Q: What surface does this 84-residue minibinder cover on its target, a pimeloyl-ACP methyl ester carboxylesterase from Streptomycetaceae?

Target: MPASDATEHSVSTPHGRISAVDHAGEEPAFVLLHGYPDDSHGYEKLVPELRPRRVVTVDFLGYGDSERSQTRPMDAGQRTAETAAVMDQMGIGQAVLVGHDGGGPVAVDYTRQNPDRVAKLALMNCYYGHSDTLTFPDLIQLFSDAPLADLTDGLLGDPAQALWLLAHTAAQLGYDVSEEILTRAVQPQFFGSSEQTDALAAIRAWTARIPMDLDAQDQVISDGGLAAVRTPVEVVFGAQDHYLDPDVARHLAGLFPDARLTLVEGARHWVQSDRSQEVASVLREAA

Starting binder: GKVEFLREVVENVIEKLKEITGGPSEEIEEIRKKLLEIVEKYRNESLVVILRNIAKYVEEGPEDPEMKEKAVQALYSAFRIKKQ

A: A mostly helical patch, where the target's hydrophobic Leu142, Leu148, Leu151, Leu155 and Trp164 lie among aspartates and glutamines. The binder covers it mainly with helices 1, 3 and 4. Each mutant is compared with the template, the best design so far. All structures and outcomes here are computed, not measured, and real binding may differ.

Q: Tell me if the binder mutation Leu51Met compromises binding.

A: No, predicted binding is intact. This helix 3 side chain trades target Leu148 for Leu142, one hydrophobic partner for another, while binder Lys2 loses target Trp164. The template stays.

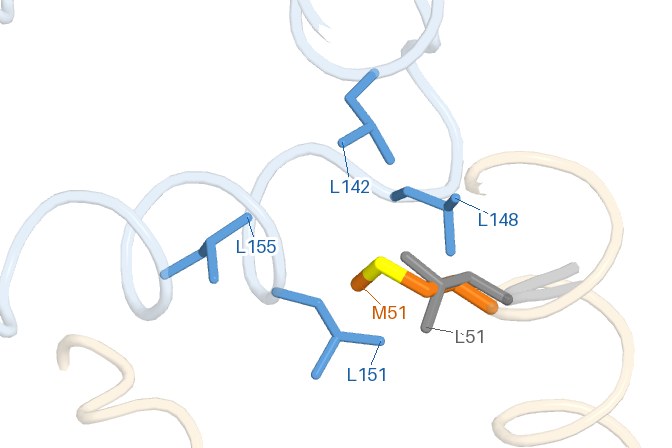
Leu51Met, with the old side chain gray, the new one orange, and target Leu142, Leu148, Leu151 and Leu155 blue. In every panel, a dashed line is a polar contact in that particular model; the text goes by what most predictions agree on, which may be fewer bonds.

Q: Is binding preserved, improved, or reduced following Phe79Tyr?

A: Preserved, as modelled. The ring on helix 4 still rests against target Leu151 and Leu155 and adds Gly154 and Gln161. Contacts come and go elsewhere, and the template keeps phenylalanine.

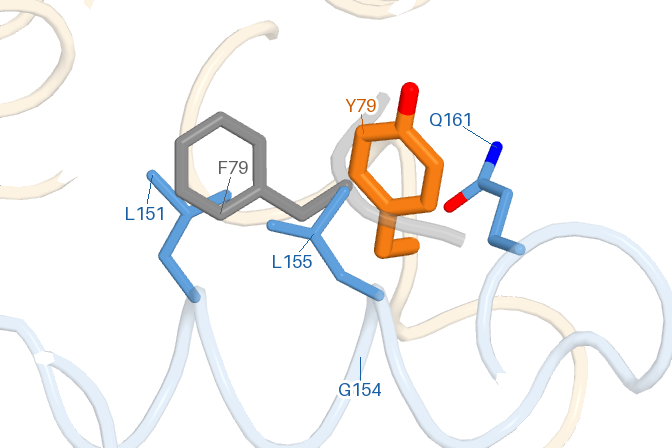
Phe79Tyr near target Leu151, Gly154, Leu155 and Gln161, with the old binder overlaid on the new pose.

Q: True or false: Leu47Arg would boost affinity.

A: False; predicted affinity falls steeply. Leu47, on helix 3, nestles against target Asp138, Leu142 and Trp164, its backbone hydrogen-bonding to Asp138. The mutant cannot be placed reliably, perhaps because this largely hydrophobic spot suits a charged group poorly.

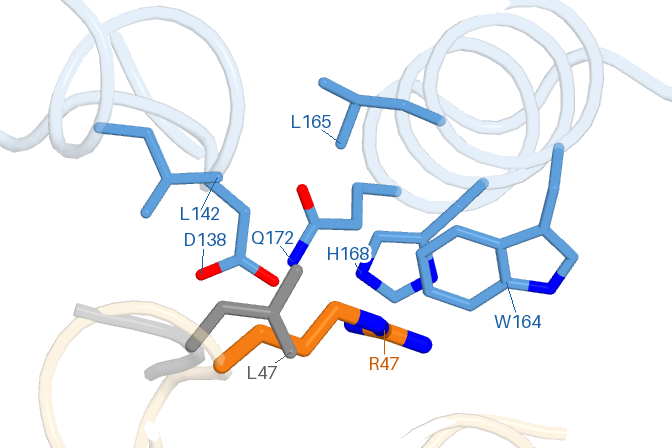
Leu47Arg overlaid on the template's pose, near target Asp138, Leu142 and Trp164.

Q: Tell me if Arg52Phe with Tyr76Ile compromises binding.

A: Yes, severely, in the prediction. In the template, Arg52 on helix 3 forms a salt bridge with target Asp145 and touches Leu148, while Tyr76 on helix 4 meets target Leu151. No dependable binding arrangement emerges for the mutant, and either mutation could be responsible.

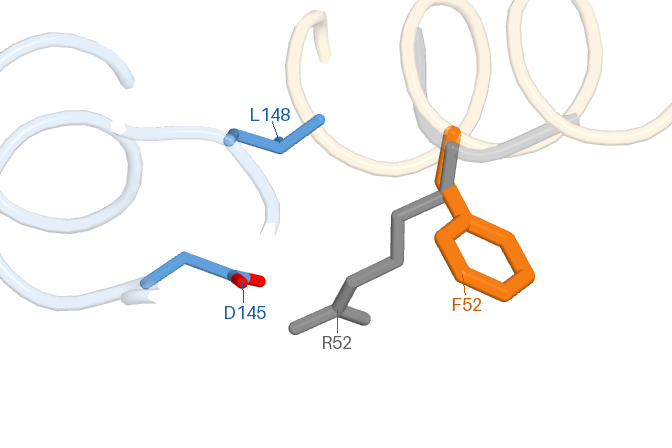
Arg52Phe beside target Asp145 and Leu148.

Q: Do Ile81Met and Lys83Arg preserve, improve, or reduce binding?

A: They are expected to preserve it. Neither loop position has a steady partner in the template. Met81 still has none, while Arg83 reaches target Gly157 and makes a backbone hydrogen bond with Asp158. Binder Leu51 loses target Leu148, and neither mutation is kept.

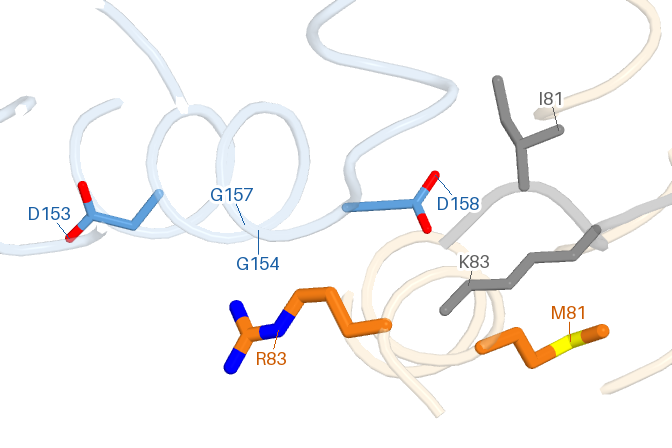
Ile81Met and Lys83Arg near target Gly157 and Asp158, with the old binder overlaid on the new pose.

Q: True or false: Phe5Tyr with Ile81Val would raise affinity.

A: True, computed affinity goes up. On helix 1, position 5 keeps target Trp164 and exchanges contact with Leu155 for a hydrogen bond to Gln161, which tyrosine's hydroxyl can supply. Val81 settles against target Gly154, where isoleucine has no steady contact, though binder Leu51 loosens from target Leu148. The credit cannot be divided, and both mutations enter the template.

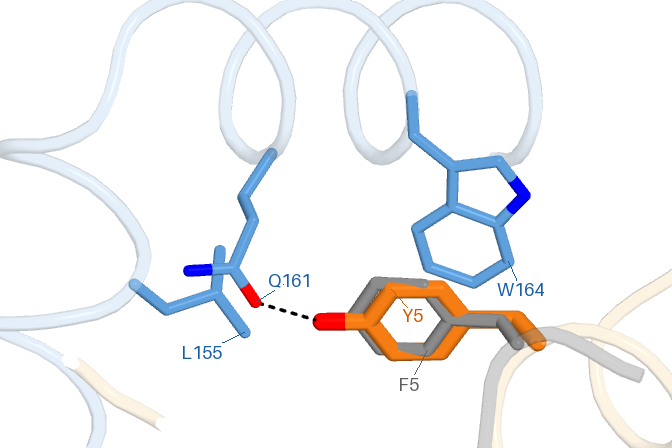
Phe5Tyr with target Leu155, Gln161 and Trp164.

Q: Tell me if Leu47Lys plus Tyr76Lys compromises binding.

A: Yes, modelled binding is far weaker. Lys47 forms a salt bridge with target Asp138 but gives up leucine's contacts with Leu142 and Trp164. Lys76 keeps tyrosine's neighbours, target Asp150 and Leu151, and pairs with the aspartate's charge. The binder shifts, losing the hydrogen bonds of Tyr5 and Ser46 and bringing its Glu59 near target Asp150. The new salt bridges apparently cannot cover these costs.

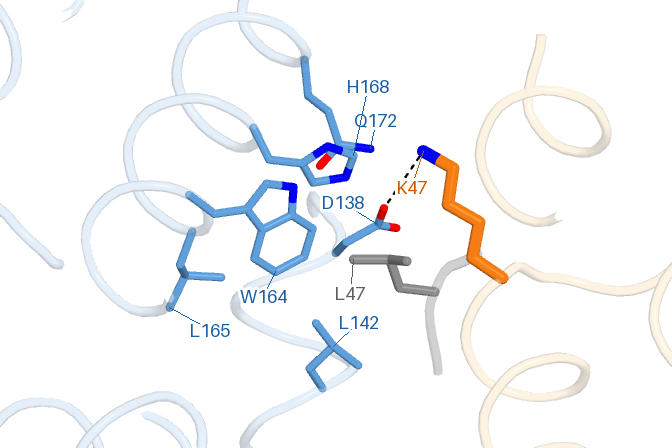
Leu47Lys among target Asp138, Leu142 and Trp164.

Q: Is binding preserved, improved, or reduced after Leu47Asn and Val48Gln?

A: Greatly reduced, by prediction. Asn47 hydrogen-bonds to target Asp138 but lacks leucine's hold on Leu142 and Trp164. Gln48, like valine, touches target Gln141 and Asp145. Again the binder moves, and its Tyr5 and Ser46 lose their hydrogen bonds. Lost hydrophobic packing at 47 is a plausible cause, though Gln48 may contribute.

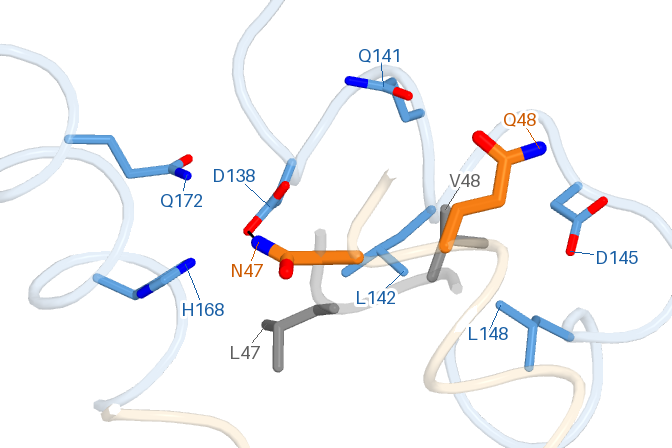
Leu47Asn and Val48Gln near target Asp138, Gln141, Leu142 and Asp145.

Q: True or false: Val48Glu would boost affinity.

A: False; expected affinity goes down. Glutamate keeps valine's contacts with target Gln141 and Asp145, but sets a negative charge beside that aspartate, so repulsion is the likely reason.

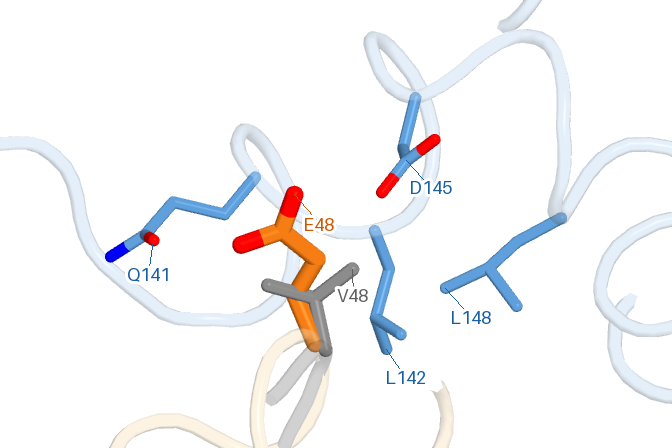
Val48Glu facing target Gln141, Leu142, Asp145 and Leu148.

Q: Tell me if Ser46Asp together with Leu51Met weakens binding.

A: No, computed binding holds. Asp46, in the loop before helix 3, retains serine's hydrogen bond to target Gln141, which may help it tolerate the like charge of nearby Asp138. Met51 leans on target Leu142, which leucine only grazes. The template is unchanged.

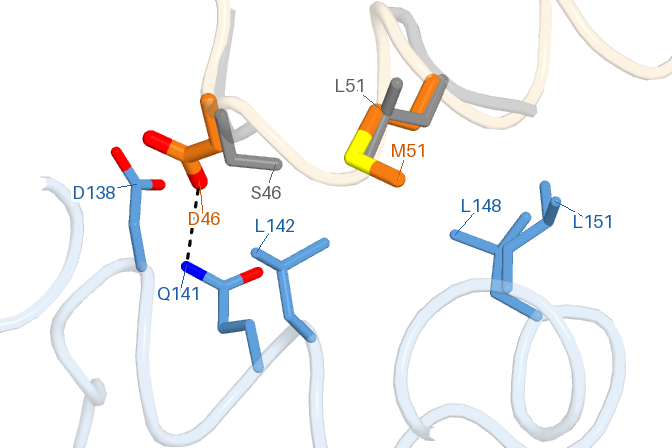
Ser46Asp and Leu51Met with target Asp138, Gln141, Leu142 and Leu148.

Q: Following Tyr76Leu and Phe79Leu, is binding preserved, improved, or reduced?

A: Sharply reduced, as predicted. Position 76 loses target Asp150 and now only brushes Leu151, while position 79 keeps Leu151 but loses Leu155. Binder Val48 also parts from target Asp145. The leucines seem to cover this surface less well than the rings, though their separate effects are unknown.

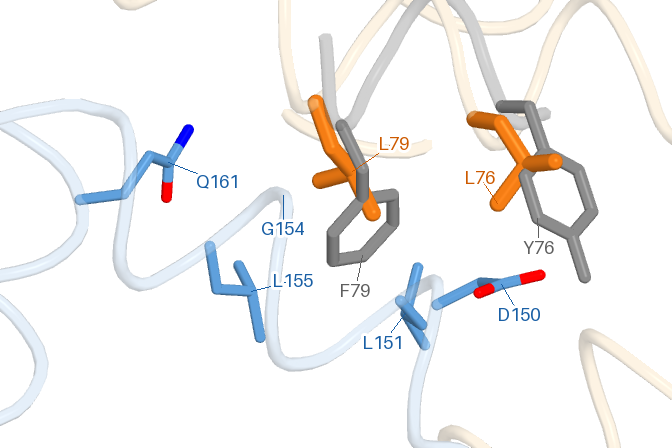
Tyr76Leu and Phe79Leu near target Asp150, Leu151 and Leu155.

Q: True or false: Gly1Ser with Val48Ser would increase affinity.

A: False; modelled affinity stays level. The binder's first residue just skims target Trp164 either way. Ser48 stays against target Gln141 and hydrogen-bonds to Asp145, which valine simply touches, so a small, uncharged polar group seems acceptable. Neither mutation carries forward.

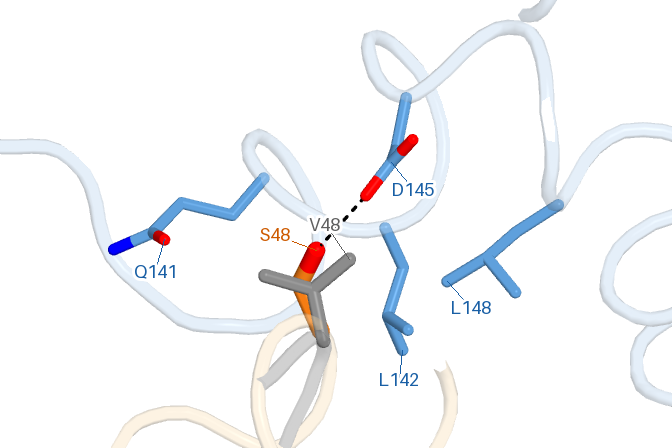
Val48Ser beside target Gln141 and Asp145.

Q: Tell me if Ser46Ala with Phe79Leu compromises binding.

A: Yes, the predicted loss is large. Alanine lacks a hydroxyl to bond with target Gln141, and leucine removes the ring that lies on target Leu151 and Leu155. The mutant's placement is too uncertain to give new contacts. Phe79Leu again accompanies a steep drop, but is not isolated here either.

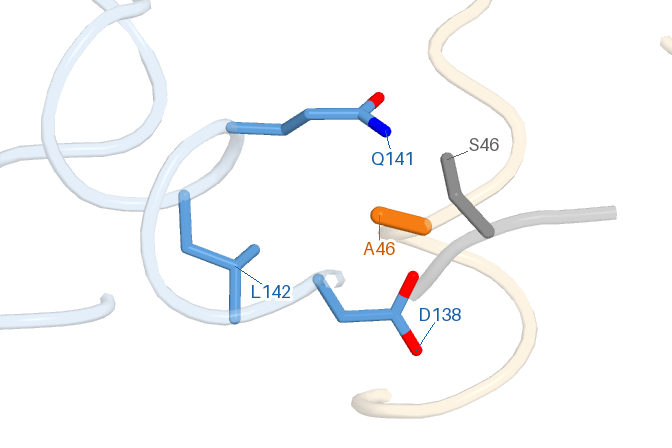
Ser46Ala near target Asp138, Gln141 and Leu142.

Q: Does Val9Lys leave binding preserved, improved, or reduced?

A: Improved, in the prediction. Val9 on helix 1 has no steady partner, whereas the longer lysine reaches target Gln161 and hydrogen-bonds to it. That glutamine loses its bond to binder Tyr5 but gains a backbone hydrogen bond with Phe79, which leaves target Leu155. Binder Leu51 and Val81 pick up target Leu148 and Leu151, respectively. Lys9 joins the template.

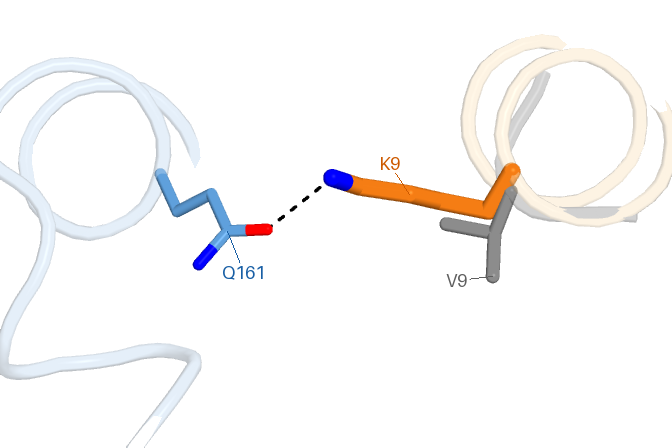
Val9Lys with target Gln161.

Q: True or false: Leu51Arg with Leu75Ile would boost affinity.

A: False; computed affinity drops heavily. The template's Leu51 touches target Leu148, and its Leu75, on helix 4, touches target Leu151. The mutant finds no convincing position. A charge among leucines could explain that, but isoleucine's different branching may matter too.

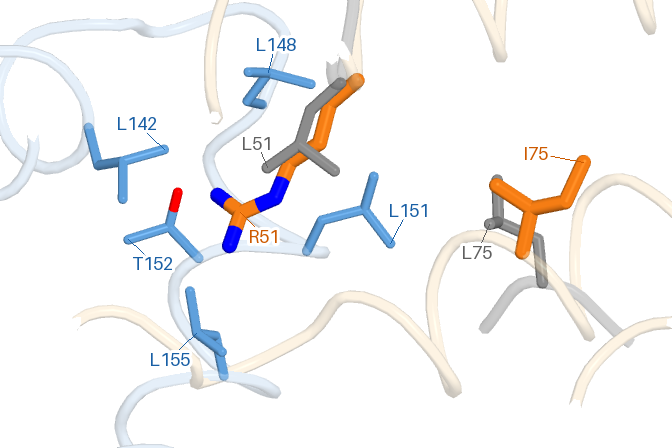
Leu51Arg and Leu75Ile overlaid on the template's pose, near target Leu142, Leu148 and Leu151.

Q: Which design ranks best overall?

A: The one carrying Phe5Tyr, Val9Lys and Ile81Val. It is predicted to bind far better than the start, with a confidently modelled interface that also includes a salt bridge from binder Arg80 to target Asp158.

Its sequence: GKVEYLREKVENVIEKLKEITGGPSEEIEEIRKKLLEIVEKYRNESLVVILRNIAKYVEEGPEDPEMKEKAVQALYSAFRVKKQ

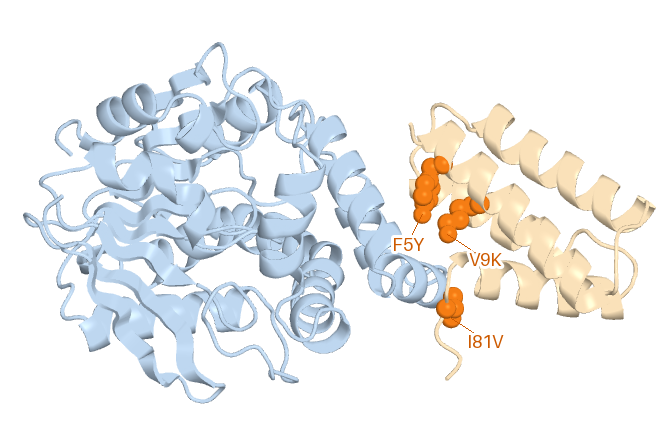
The final complex, with the target pale blue, the binder pale orange, and side chains that differ from the start as orange spheres.

Q: What does this target want from a binder?

A: The predictions favor a hydrophobic centre: binder Leu47 against target Leu142 and Trp164, leucine or methionine at 51, and Leu75 with aromatic rings at 76 and 79 over target Leu151. Around it they favor polar partners: a hydrogen-bonding residue at 46 for target Gln141, Arg52 for target Asp145, and Lys9 for target Gln161. Binder Tyr5 and Val81 are favored as a pair, and position 48 takes a small, uncharged valine or serine.

They disfavor charged or polar residues at 47, even with a salt bridge on offer, and glutamate at 48. On the less direct evidence of paired mutations, also avoid arginine at 51 and aliphatic replacements for the rings on helix 4.